Side chains at the interface: a minibinder for an IPExxxVDY family protein from Flavobacterium

The surface covered here is a mixed one on an IPExxxVDY family protein from Flavobacterium: nonpolar and aromatic side chains lie beside a cluster of acidic ones. The binder is a minibinder of 72 residues. All structures and outcomes below come from a structure prediction model, and no experiment has tested them.

Target sequence: MIIGNKENFAIEFEKLNSNPEMGYGKLWLQNNFFGTKEDLIYLNGYLLSLLDEILNAKIITLNIEDKNPIELFNFLKYFGRNYLILGSTFTDDFEAYCYKSNEKIFLIWKLREVEMIFDELKNYDREIQFCNANYIEIKIVKEDFINQLNKA
Starting binder, the first baseline: PTLAEFLWEALKAGKQTPRRILKNGMRFAVLTGYTEEEIVETVNAFIEAVGNEKDREALKKVDLEDILEELR

The two are predicted to dock like this:
């Protein structure tokens, strides 16, 4: 099931039939995905926690517009936990940072240099991914996801 | 689900390493309010209950304290 639009912001997920609170899921921003549908997770806790971290991202008012994605990634990493995404198993496979600016959420991530156990990630682009989406659109997608989790 | 049910579903799915199975289950347990003592007791009981010897021995090799430190 896909909620939202892959070209903007979407959640792609599947409930496990035997235990529908468990399942698989990943996020889409600008036709790039973050996470994997091969890792069995607690859908309610893991994806909702991730969405809450993203929606509560700290605001950047500093001038960062002169930074390319590599410079931006290293800049955000320098501040440690301030922008770090932690609340999901997705960060076992990806190093990710998030910030809010001008009513948009910016997410920047790369695949970690560890042994890949998931087929979906073996050919994943190892360069830094830098995407954004409108804050309100993410919030609407989250509300729709909550409604889908509450359905039998 | 319970922690034990989560661990059994992950083992049955067969897509994750022993360490990822235990880490995902232990993370679920933290999110749903288990104490660290309850987690270790449940995980050890799960491991001993695994019938497949190869799977059980691989799960036994996972350092649970290392995972707990990651989750803190």
């Amino acid at each position: 099931m896909i909620i939202g639009n892959k070209e903007n912001f979407a959640i792609e997920f599947e409930k496990l039939n035997s235990n529908p609170e468990m399942g698989y899921g990943k996020l889409w921003l600008q036709n790039n995905f973050f996470g994997t549908k091969e890792d069995l997770i607690y859908l309610n806790g893991y994806l909702l926690s991730l969405l809450d971290e993203i929606l509560n991202a700290k605001i950047i008012t500093l001038n960062i517009e002169d930074k390319n994605p590599i410079e931006l990634f290293n800049f955000l990493k320098y501040f440690g936990r301030n922008y770090l995404i932690l609340g999901s198993t997705f960060t076992d496979d990806f190093e990710a940072y998030c910030y809010k600016s001008n009513e948009k959420i910016f997410l920047i991530w790369k695949l970690r240099e560890v042994e890949m156990i998931f087929d979906e990630l073996k050919n994943y682009d190892r360069e830094i991914q830098f995407c954004n989406a409108n804050y309100i659109e993410i919030k609407i997608v989250k509300e729709d996801f909550i409604n889908q989790l509450n359905k039998a | 689900p319970t922690l034990a049910e989560f661990l059994w579903e992950a083992l049955k799915a067969g897509k994750q390493t022993p360490r990822r199975i235990l880490k995902n289950g232990m993370r679920f347990a933290v999110l749903t309010g288990y104490t660290e003592e309850e987690i270790v007791e449940t995980v050890n009981a799960f491991i001993e209950a695994v019938g497949n010897e190869k799977d059980r021995e691989a799960l036994k090799k996972v350092d649970l304290e290392d995972i707990l430190e990651e989750l803190r």

On the target, the nonpolar part includes Met22, Leu40, Ile41, Tyr42 and Tyr46, and the acidic part includes Asp39, Asp92 and Asp93, with Thr89, Ile117 and Phe118 close by. The binder meets this surface with its first residue, its first two helices and the loop between them. Each variant below changes the current baseline, and it becomes the new baseline only if it is predicted to be better.

1. Problem: On the binder, F6R and A10S fall in helix 1 and R27N in helix 2. What do these three replacements do together? Solution: The variant ranks far worse in the prediction, so the baseline stays. In the baseline, the binder's Phe6 sits against the target's Met22, Ile41 and Tyr42, Ala10 lies lightly near Leu40, and Arg27 rests on Tyr46 and Thr89. The model cannot place the variant with confidence. A likely reason is that Arg6 brings a charge to a nonpolar site, though the three changes are not separated.

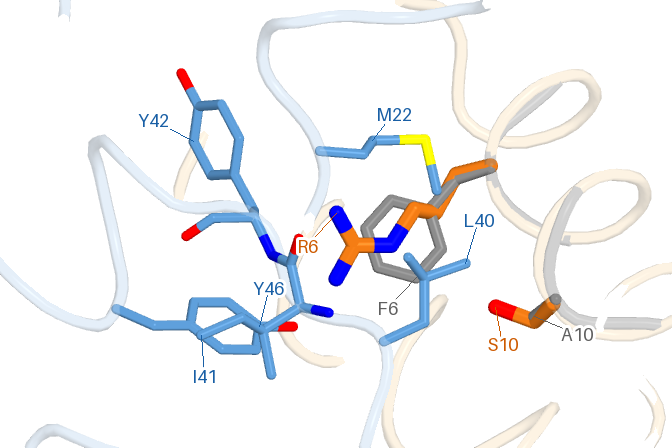
Close-up of F6R and A10S, with the variant laid onto the earlier design's pose: old side chains gray, new ones orange, and target residues Met22, Leu40, Ile41, Tyr42 and Tyr46 blue. Dashes in these pictures mark polar contacts in a single prediction; only those that persist from model to model count as bonds in the text.

2. Problem: Now take A10Y in helix 1, K15G in the following loop and N24Y in helix 2. Does the interface tolerate them? Solution: The predicted effect is strongly negative, and the baseline is kept. The binder's Asn24 hydrogen-bonds through its side chain to the target's Asp39 and to the backbone of Leu40, and through its own backbone to Tyr46; it also touches Thr89. Lys15 is only near Glu38 and Phe118. None of the new side chains gets a reliable position. Tyrosine is much bulkier than asparagine, which may be part of the trouble.

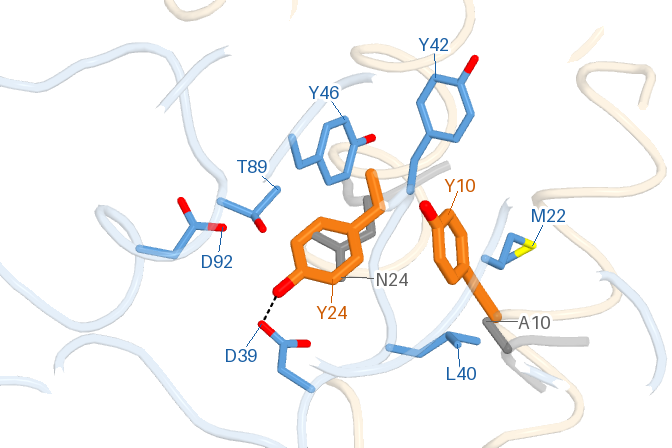
Close-up of N24Y and A10Y near target residues Met22, Asp39, Leu40, Tyr42, Tyr46, Thr89 and Asp92.

3. Problem: A13D changes helix 1, while R20F and F28Y change helix 2. How does this variant compare? Solution: It is a far poorer predicted binder, and the baseline does not move. The binder's Arg20 forms salt bridges with the target's Asp39, Asp92 and Asp93 and lies against Phe118. Phe28 covers Tyr42 and bonds through its backbone to Tyr46, while Ala13 is just within reach of Tyr24. The variant's contacts cannot be read with confidence. Phe20 has no charge to offer three aspartates, a probable cost.

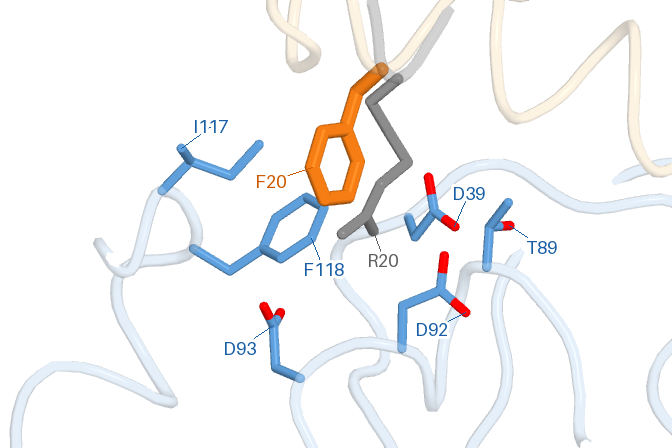
Close-up of R20F near target residues Asp39, Thr89, Asp92, Asp93, Ile117 and Phe118.

4. Problem: Consider A10V in helix 1 with N24S and T32M in helix 2. Which way does the ranking go? Solution: Neither way; the variant comes out about level with the baseline, which is retained. Ser24 keeps the backbone hydrogen bond to the target's Tyr46 but loses the side-chain bonds to Asp39 and the Leu40 backbone. Val10 stays lightly near Met22 and Leu40, and Met32 has a weaker hold on Tyr42 than Thr32 had. Elsewhere, the binder's Arg20 gives up its salt bridges with Asp39 and Asp92 but bonds to the Thr89 backbone, and Arg27 bonds to the Gly87 backbone. These gains may offset the losses.

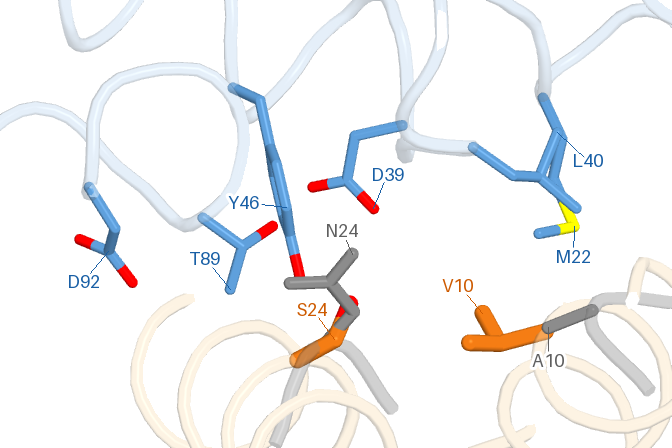
Close-up of N24S and A10V near target residues Met22, Asp39, Leu40, Tyr46, Thr89 and Asp92.

5. Problem: What follows from F6H in helix 1 together with K23T and R27K in helix 2? Solution: The variant underperforms in silico, and the baseline remains. The binder's Lys23 forms a salt bridge with the target's Asp92, Phe6 covers Met22, Ile41 and Tyr42, and Arg27 lies on Tyr46 and Thr89. No dependable pose emerges for the replacements. Threonine is uncharged and cannot replace lysine's salt bridge, which plausibly contributes; the share of each change is unknown.

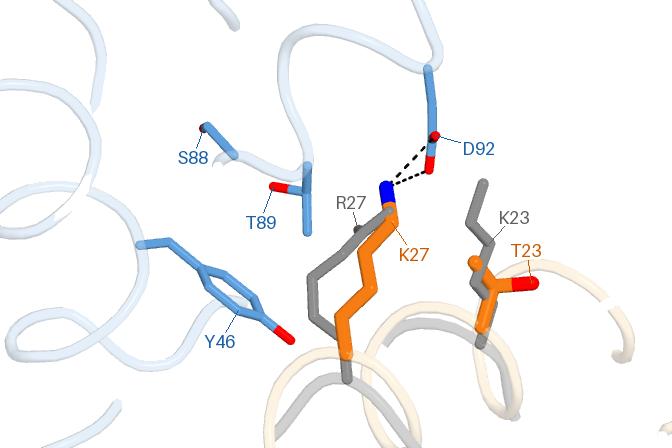
Close-up of R27K and K23T near target residues Tyr46, Ser88, Thr89 and Asp92.

6. Problem: P1Y alters the binder's first residue, F6E helix 1 and L31V helix 2. Is the combination an improvement? Solution: No; it falls far behind in the prediction, and the baseline holds. Pro1 touches the target's Glu21 and Met22, Phe6 fits against Met22, Ile41 and Tyr42, and Leu31 rests on Gly45 and Tyr46. The model is unsure where the new residues go. Glu6 would put a negative charge among largely nonpolar neighbors, a reasonable suspect among the three.

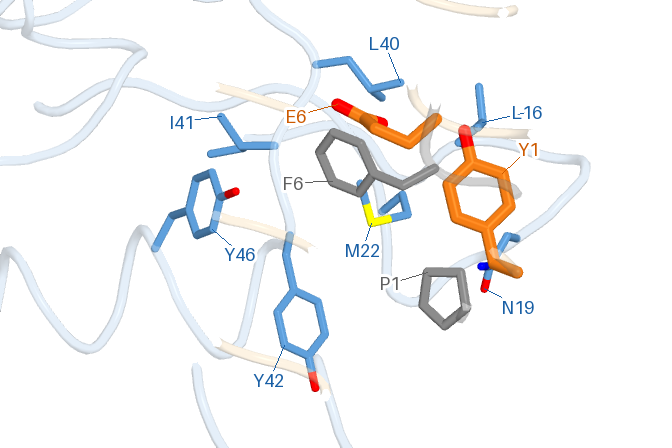
Close-up of F6E and P1Y near target residues Leu16, Asn19, Met22, Leu40, Ile41, Tyr42 and Tyr46.

7. Problem: Only two replacements this time, A10R in helix 1 and F28L in helix 2. Better or worse? Solution: Worse in the predicted ranking, so the baseline is unchanged. The binder's Ala10 has only a light approach to the target's Leu40, whereas Phe28 lies on Tyr42 and bonds through its backbone to Tyr46. The variant's own arrangement is uncertain. Arginine is long and charged where alanine is small and nonpolar, so crowding at position 10 is possible, but F28L could matter as much.

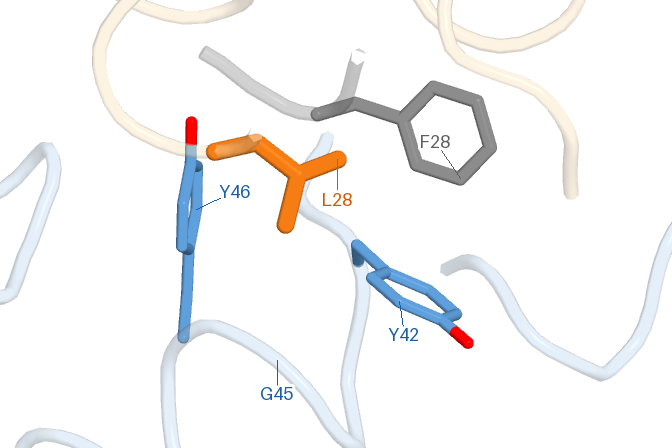
Close-up of F28L near target residues Tyr42, Gly45 and Tyr46.

8. Problem: P1I changes the first residue, E9V helix 1 and F28M helix 2. What does the model make of them? Solution: It sees almost no difference, and the baseline is kept. Ile1 still touches the target's Glu21 and Met22, adds Tyr42 and gains a backbone hydrogen bond to Glu21. Val9 keeps Met22 but drops Glu9's contact with Leu16 and hydrogen bond to Ser18. Met28 stays on Tyr42 without the backbone bond to Tyr46, while the binder's Asn24 gains a bond to Thr89. Gains and losses seem to balance.

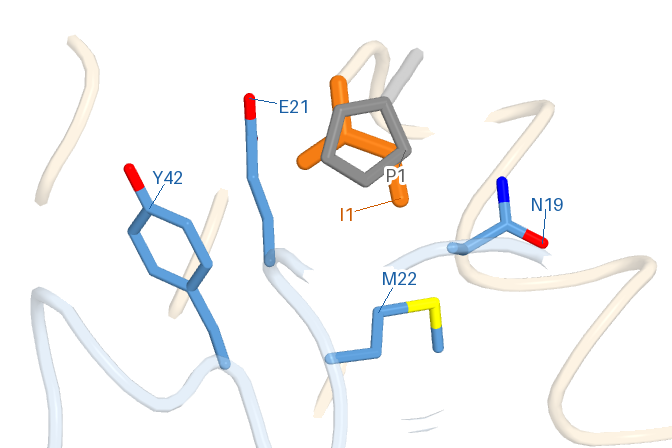
Close-up of P1I near target residues Asn19, Glu21, Met22 and Tyr42.

9. Problem: Three helix 2 positions change at once: R20Y, R27T and L31H. Where does the variant land? Solution: Behind the baseline in the prediction, so it is not carried forward. Tyr20 touches the target's Asp92 and Ile117 and hydrogen-bonds to Asp93, but Arg20's three salt bridges are gone. Thr27 keeps Tyr46 and loses Thr89; His31 keeps Gly45 and Tyr46 and adds Tyr42. The binder's Lys15 gains salt bridges with Glu38 and Asp119, and Asn24 trades its bond with Asp39 for one with Tyr46. Losing the positive charge at position 20 probably outweighs these gains.

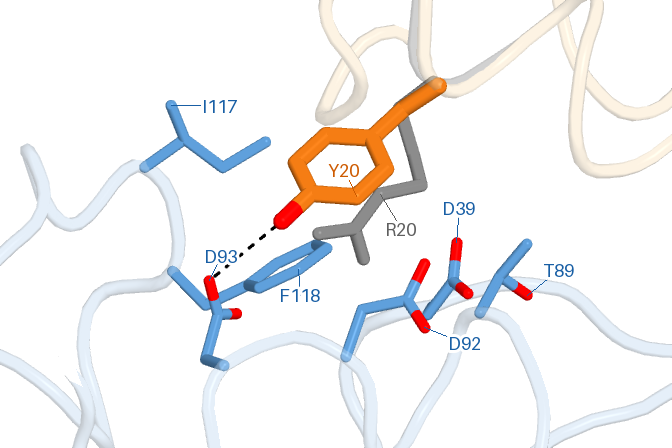
Close-up of R20Y near target residues Asp39, Thr89, Asp92, Asp93, Ile117 and Phe118.

10. Problem: P1L, F6A and R20H touch the first residue, helix 1 and helix 2. How does the set fare? Solution: It is a poorer predicted binder, and the baseline stands. At the start of the chain, Pro1 meets the target's Glu21 and Met22; Phe6 covers Met22, Ile41 and Tyr42; Arg20 pairs with Asp39, Asp92 and Asp93. With the replacements, the model gives no trustworthy contacts. Alanine is far smaller than phenylalanine and probably leaves part of the nonpolar surface uncovered.

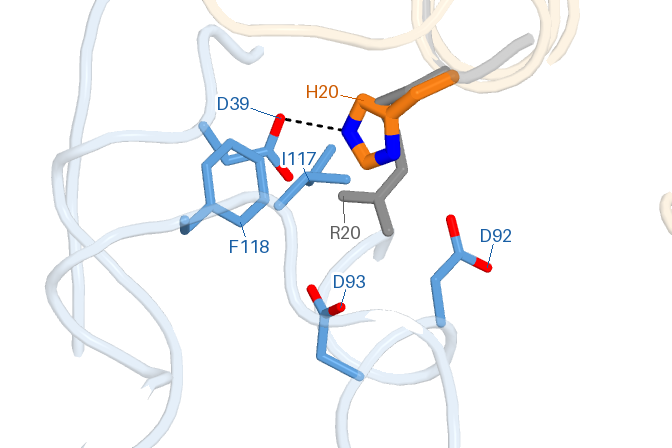
Close-up of R20H near target residues Asp39, Asp92, Asp93, Ile117 and Phe118.

11. Problem: F6M keeps helix 1 nonpolar, while R20E and K23Y alter charged positions in helix 2. What is the net effect? Solution: The variant ranks far worse in silico, leaving the baseline in place. The binder's Arg20 pairs with the target's Asp39, Asp92 and Asp93, Lys23 pairs with Asp92, and Phe6 sits on Met22, Ile41 and Tyr42. The altered interface is not resolved with confidence. Glu20 reverses the charge facing the aspartates, so repulsion is a likely factor.

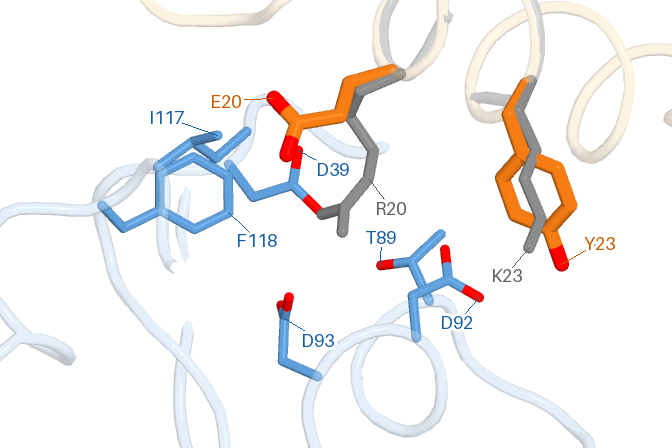
Close-up of R20E and K23Y, with the variant laid onto the earlier design's pose, near target residues Asp39, Thr89, Asp92, Asp93, Ile117 and Phe118.

12. Problem: F6L and A13I are nonpolar replacements in helix 1, and R27H is in helix 2. Do they help? Solution: The predicted effect is negative, and the baseline persists. Phe6 had covered the target's Met22, Ile41 and Tyr42, Ala13 was only near Tyr24, and Arg27 lay on Tyr46 and Thr89. The new contacts remain unclear. Leucine is nonpolar but smaller than phenylalanine and has no ring, which may weaken the fit at position 6.

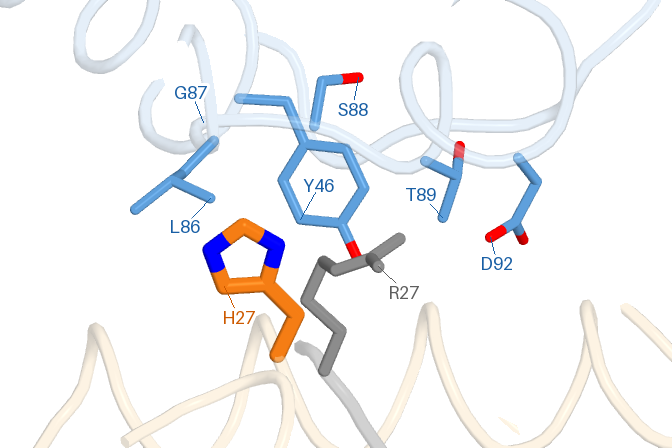
Close-up of R27H near target residues Tyr46, Leu86, Gly87, Ser88, Thr89 and Asp92.

13. Problem: P1M is at the first residue, Q16S in the loop after helix 1 and T42I in helix 3. What happens to the ranking? Solution: The variant comes out ahead in the prediction and becomes the new baseline. Met1 touches the target's Glu21 and Met22, just as Pro1 did. Ser16 gives up Gln16's hydrogen bond to Asp39 and its contact with Leu40, keeping only a loose approach to Asp39, Ile117 and Phe118. Residue 42 has no steady target contact before or after. The listed contacts do not explain the gain.

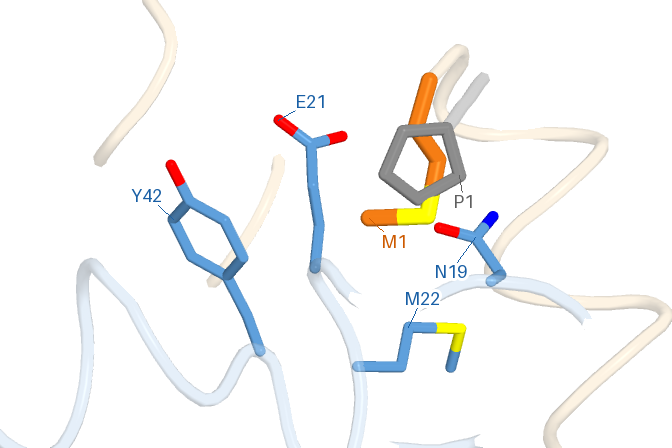
Close-up of P1M near target residues Asn19, Glu21, Met22 and Tyr42.

14. Problem: With that baseline, A10V is made in helix 1 and D66E in helix 5. Does either end of the binder matter here? Solution: Together they outperform the baseline in silico and replace it. Val10 remains in light contact with the target's Met22 and Leu40, as Ala10 was, and residue 66 has no steady contact in either version. Elsewhere, the binder's Arg20 gains a hydrogen bond to the Thr89 backbone, Glu9 loses its bond to Ser18, and the binder's Glu70 no longer sits close to the like-charged Asp92. Less repulsion there might help, but the pair is not separated.

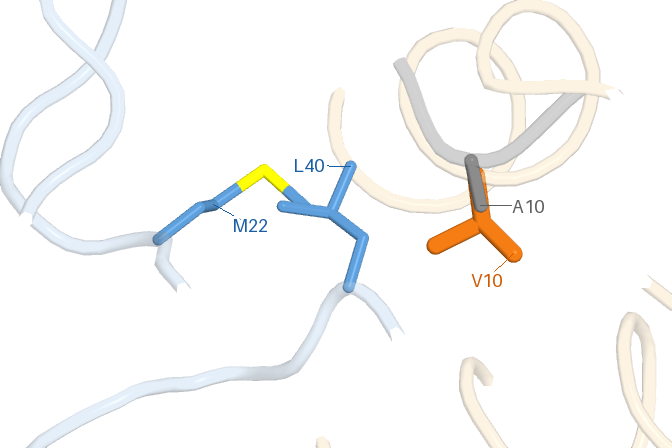
Close-up of A10V near target residues Met22 and Leu40.

15. Problem: F6L returns in helix 1, now paired with R20Y in helix 2. What does the newer baseline make of them? Solution: The variant is a far poorer predicted binder and is not carried forward. Leu6 touches only the target's Met22, losing Ile41 and Tyr42. Tyr20 reaches Asp92, Ile117 and Phe118 and hydrogen-bonds to Asp93, but gives up Arg20's salt bridge with Asp93 and its bond to the Thr89 backbone. Met1 gains Tyr42 and Ser16 a bond to Asp39. The smaller Leu6 probably covers too little, although R20Y may share the blame.

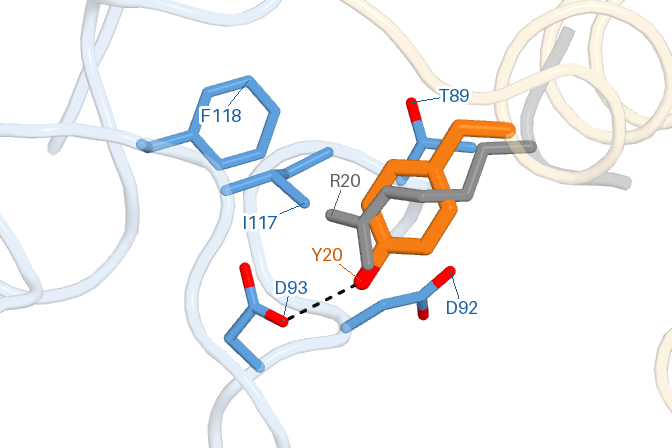
Close-up of R20Y near target residues Thr89, Asp92, Asp93, Ile117 and Phe118.

16. Problem: E9P goes into helix 1, and R27F and L31M into helix 2. How do they rank as a group? Solution: The group ranks better in the prediction and becomes the baseline. Pro9 keeps Glu9's contact with the target's Met22. Phe27 stays on Tyr46 and touches Ser88, at the price of Arg27's hydrogen bonds to Ser49 and Ser88. Met31 reaches Tyr42, Gly45 and Tyr46, where Leu31 had only Tyr46. Met1 also gains Tyr42, and Arg20 gains Ile117. Wider nonpolar contact around the tyrosines may account for the gain, but no single replacement can claim it.

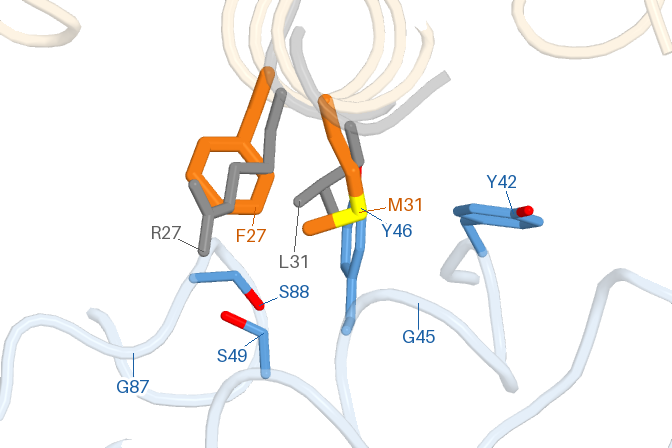
Close-up of R27F and L31M near target residues Tyr42, Gly45, Tyr46, Ser49, Gly87 and Ser88.

17. Problem: K15M is in the loop after helix 1, and N24R in helix 2. Can the interface absorb both? Solution: The model ranks the variant far worse, and the baseline stays. Lys15 now forms a salt bridge with the target's Glu38 and touches Phe118. Asn24 bonds to the Leu40 backbone and to Tyr46 and lies on Thr89. The variant has no settled placement. Methionine cannot pair with Glu38 as lysine does, one plausible cost beside the much larger Arg24.

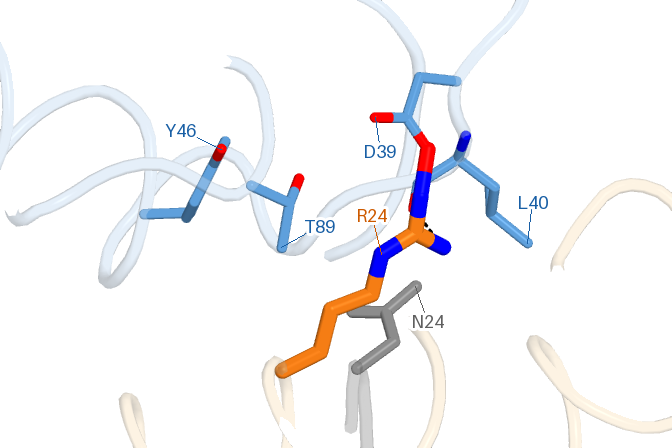
Close-up of N24R near target residues Asp39, Leu40, Tyr46 and Thr89.

18. Problem: A13W enlarges a helix 1 residue, while R20K and N24D are conservative in size in helix 2. Is that enough to hold the ranking? Solution: It is not; the variant falls far behind in the prediction, and the baseline is kept. Ala13 lies against the target's Leu40, Arg20 bonds to the Thr89 backbone, pairs with Asp93 and touches Ile117, and Asn24 bonds to the Leu40 backbone and Tyr46. The replacements have no reliable pose. Tryptophan is far larger than alanine and may not fit at position 13, but the other two changes remain possible causes.

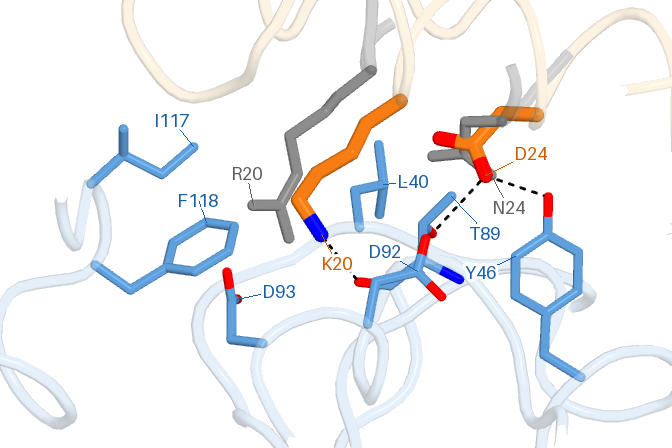
Close-up of N24D and R20K near target residues Leu40, Tyr46, Thr89, Asp92, Asp93, Ile117 and Phe118.

The best design overall is the variant from paragraph 16, which also carries the replacements from paragraphs 13 and 14. It ranks far better than the starting binder, and its modelled interface is confident.

Final binder sequence: MTLAEFLWPVLKAGKSTPRRILKNGMFFAVMTGYTEEEIVEIVNAFIEAVGNEKDREALKKVDLEEILEELR

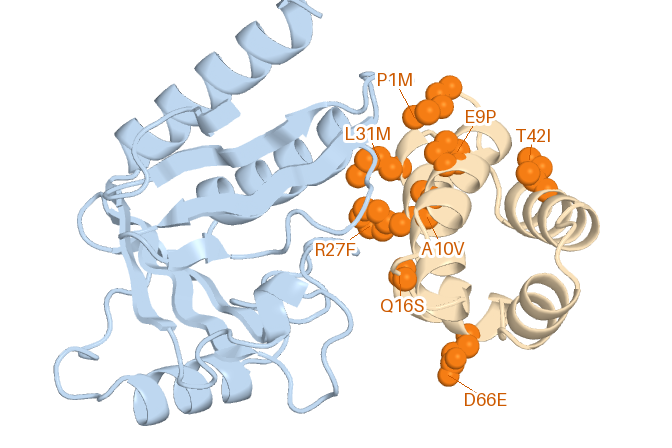
The whole final complex, with the target pale blue, the binder pale orange and the side chains that differ from the start shown as orange spheres.

What does this target want from a binder? The predictions favor an aromatic, nonpolar residue at binder position 6, against the target's Met22, Ile41 and Tyr42. Every replacement of Phe6 ranks behind, whether charged, small or nonpolar, though always alongside other changes. Around Tyr42 and Tyr46, the final design uses Phe27, Phe28 and Met31. Position 28 seems to have some latitude, since methionine there belongs to a variant that ranks level, while those with tyrosine or leucine fall behind.

Facing the acidic cluster, the predictions favor positive charge: Arg20 near Asp93 and Lys23 near Asp92, with Lys15 pairing with Glu38. Variants that remove or reverse these charges all rank behind. Lysine at position 20 does too, so charge alone may not be enough, but its companions leave that open.

Position 24 favors a small, polar residue. Asparagine bonds to the Leu40 backbone and Tyr46; serine appears in a variant that ranks level, while those with tyrosine, arginine or aspartate fall far behind. Positions 10 and 13 lie close to the target and seem to favor modest nonpolar side chains: valine or alanine at 10, and alanine at 13. At position 1, methionine is part of an improvement and isoleucine of a level result.

The things to avoid are charge at position 6, lost or reversed charge opposite the aspartates, and bulk at positions 10, 13 and 24. Since every variant combines replacements, these are predicted tendencies, not proven effects of single residues.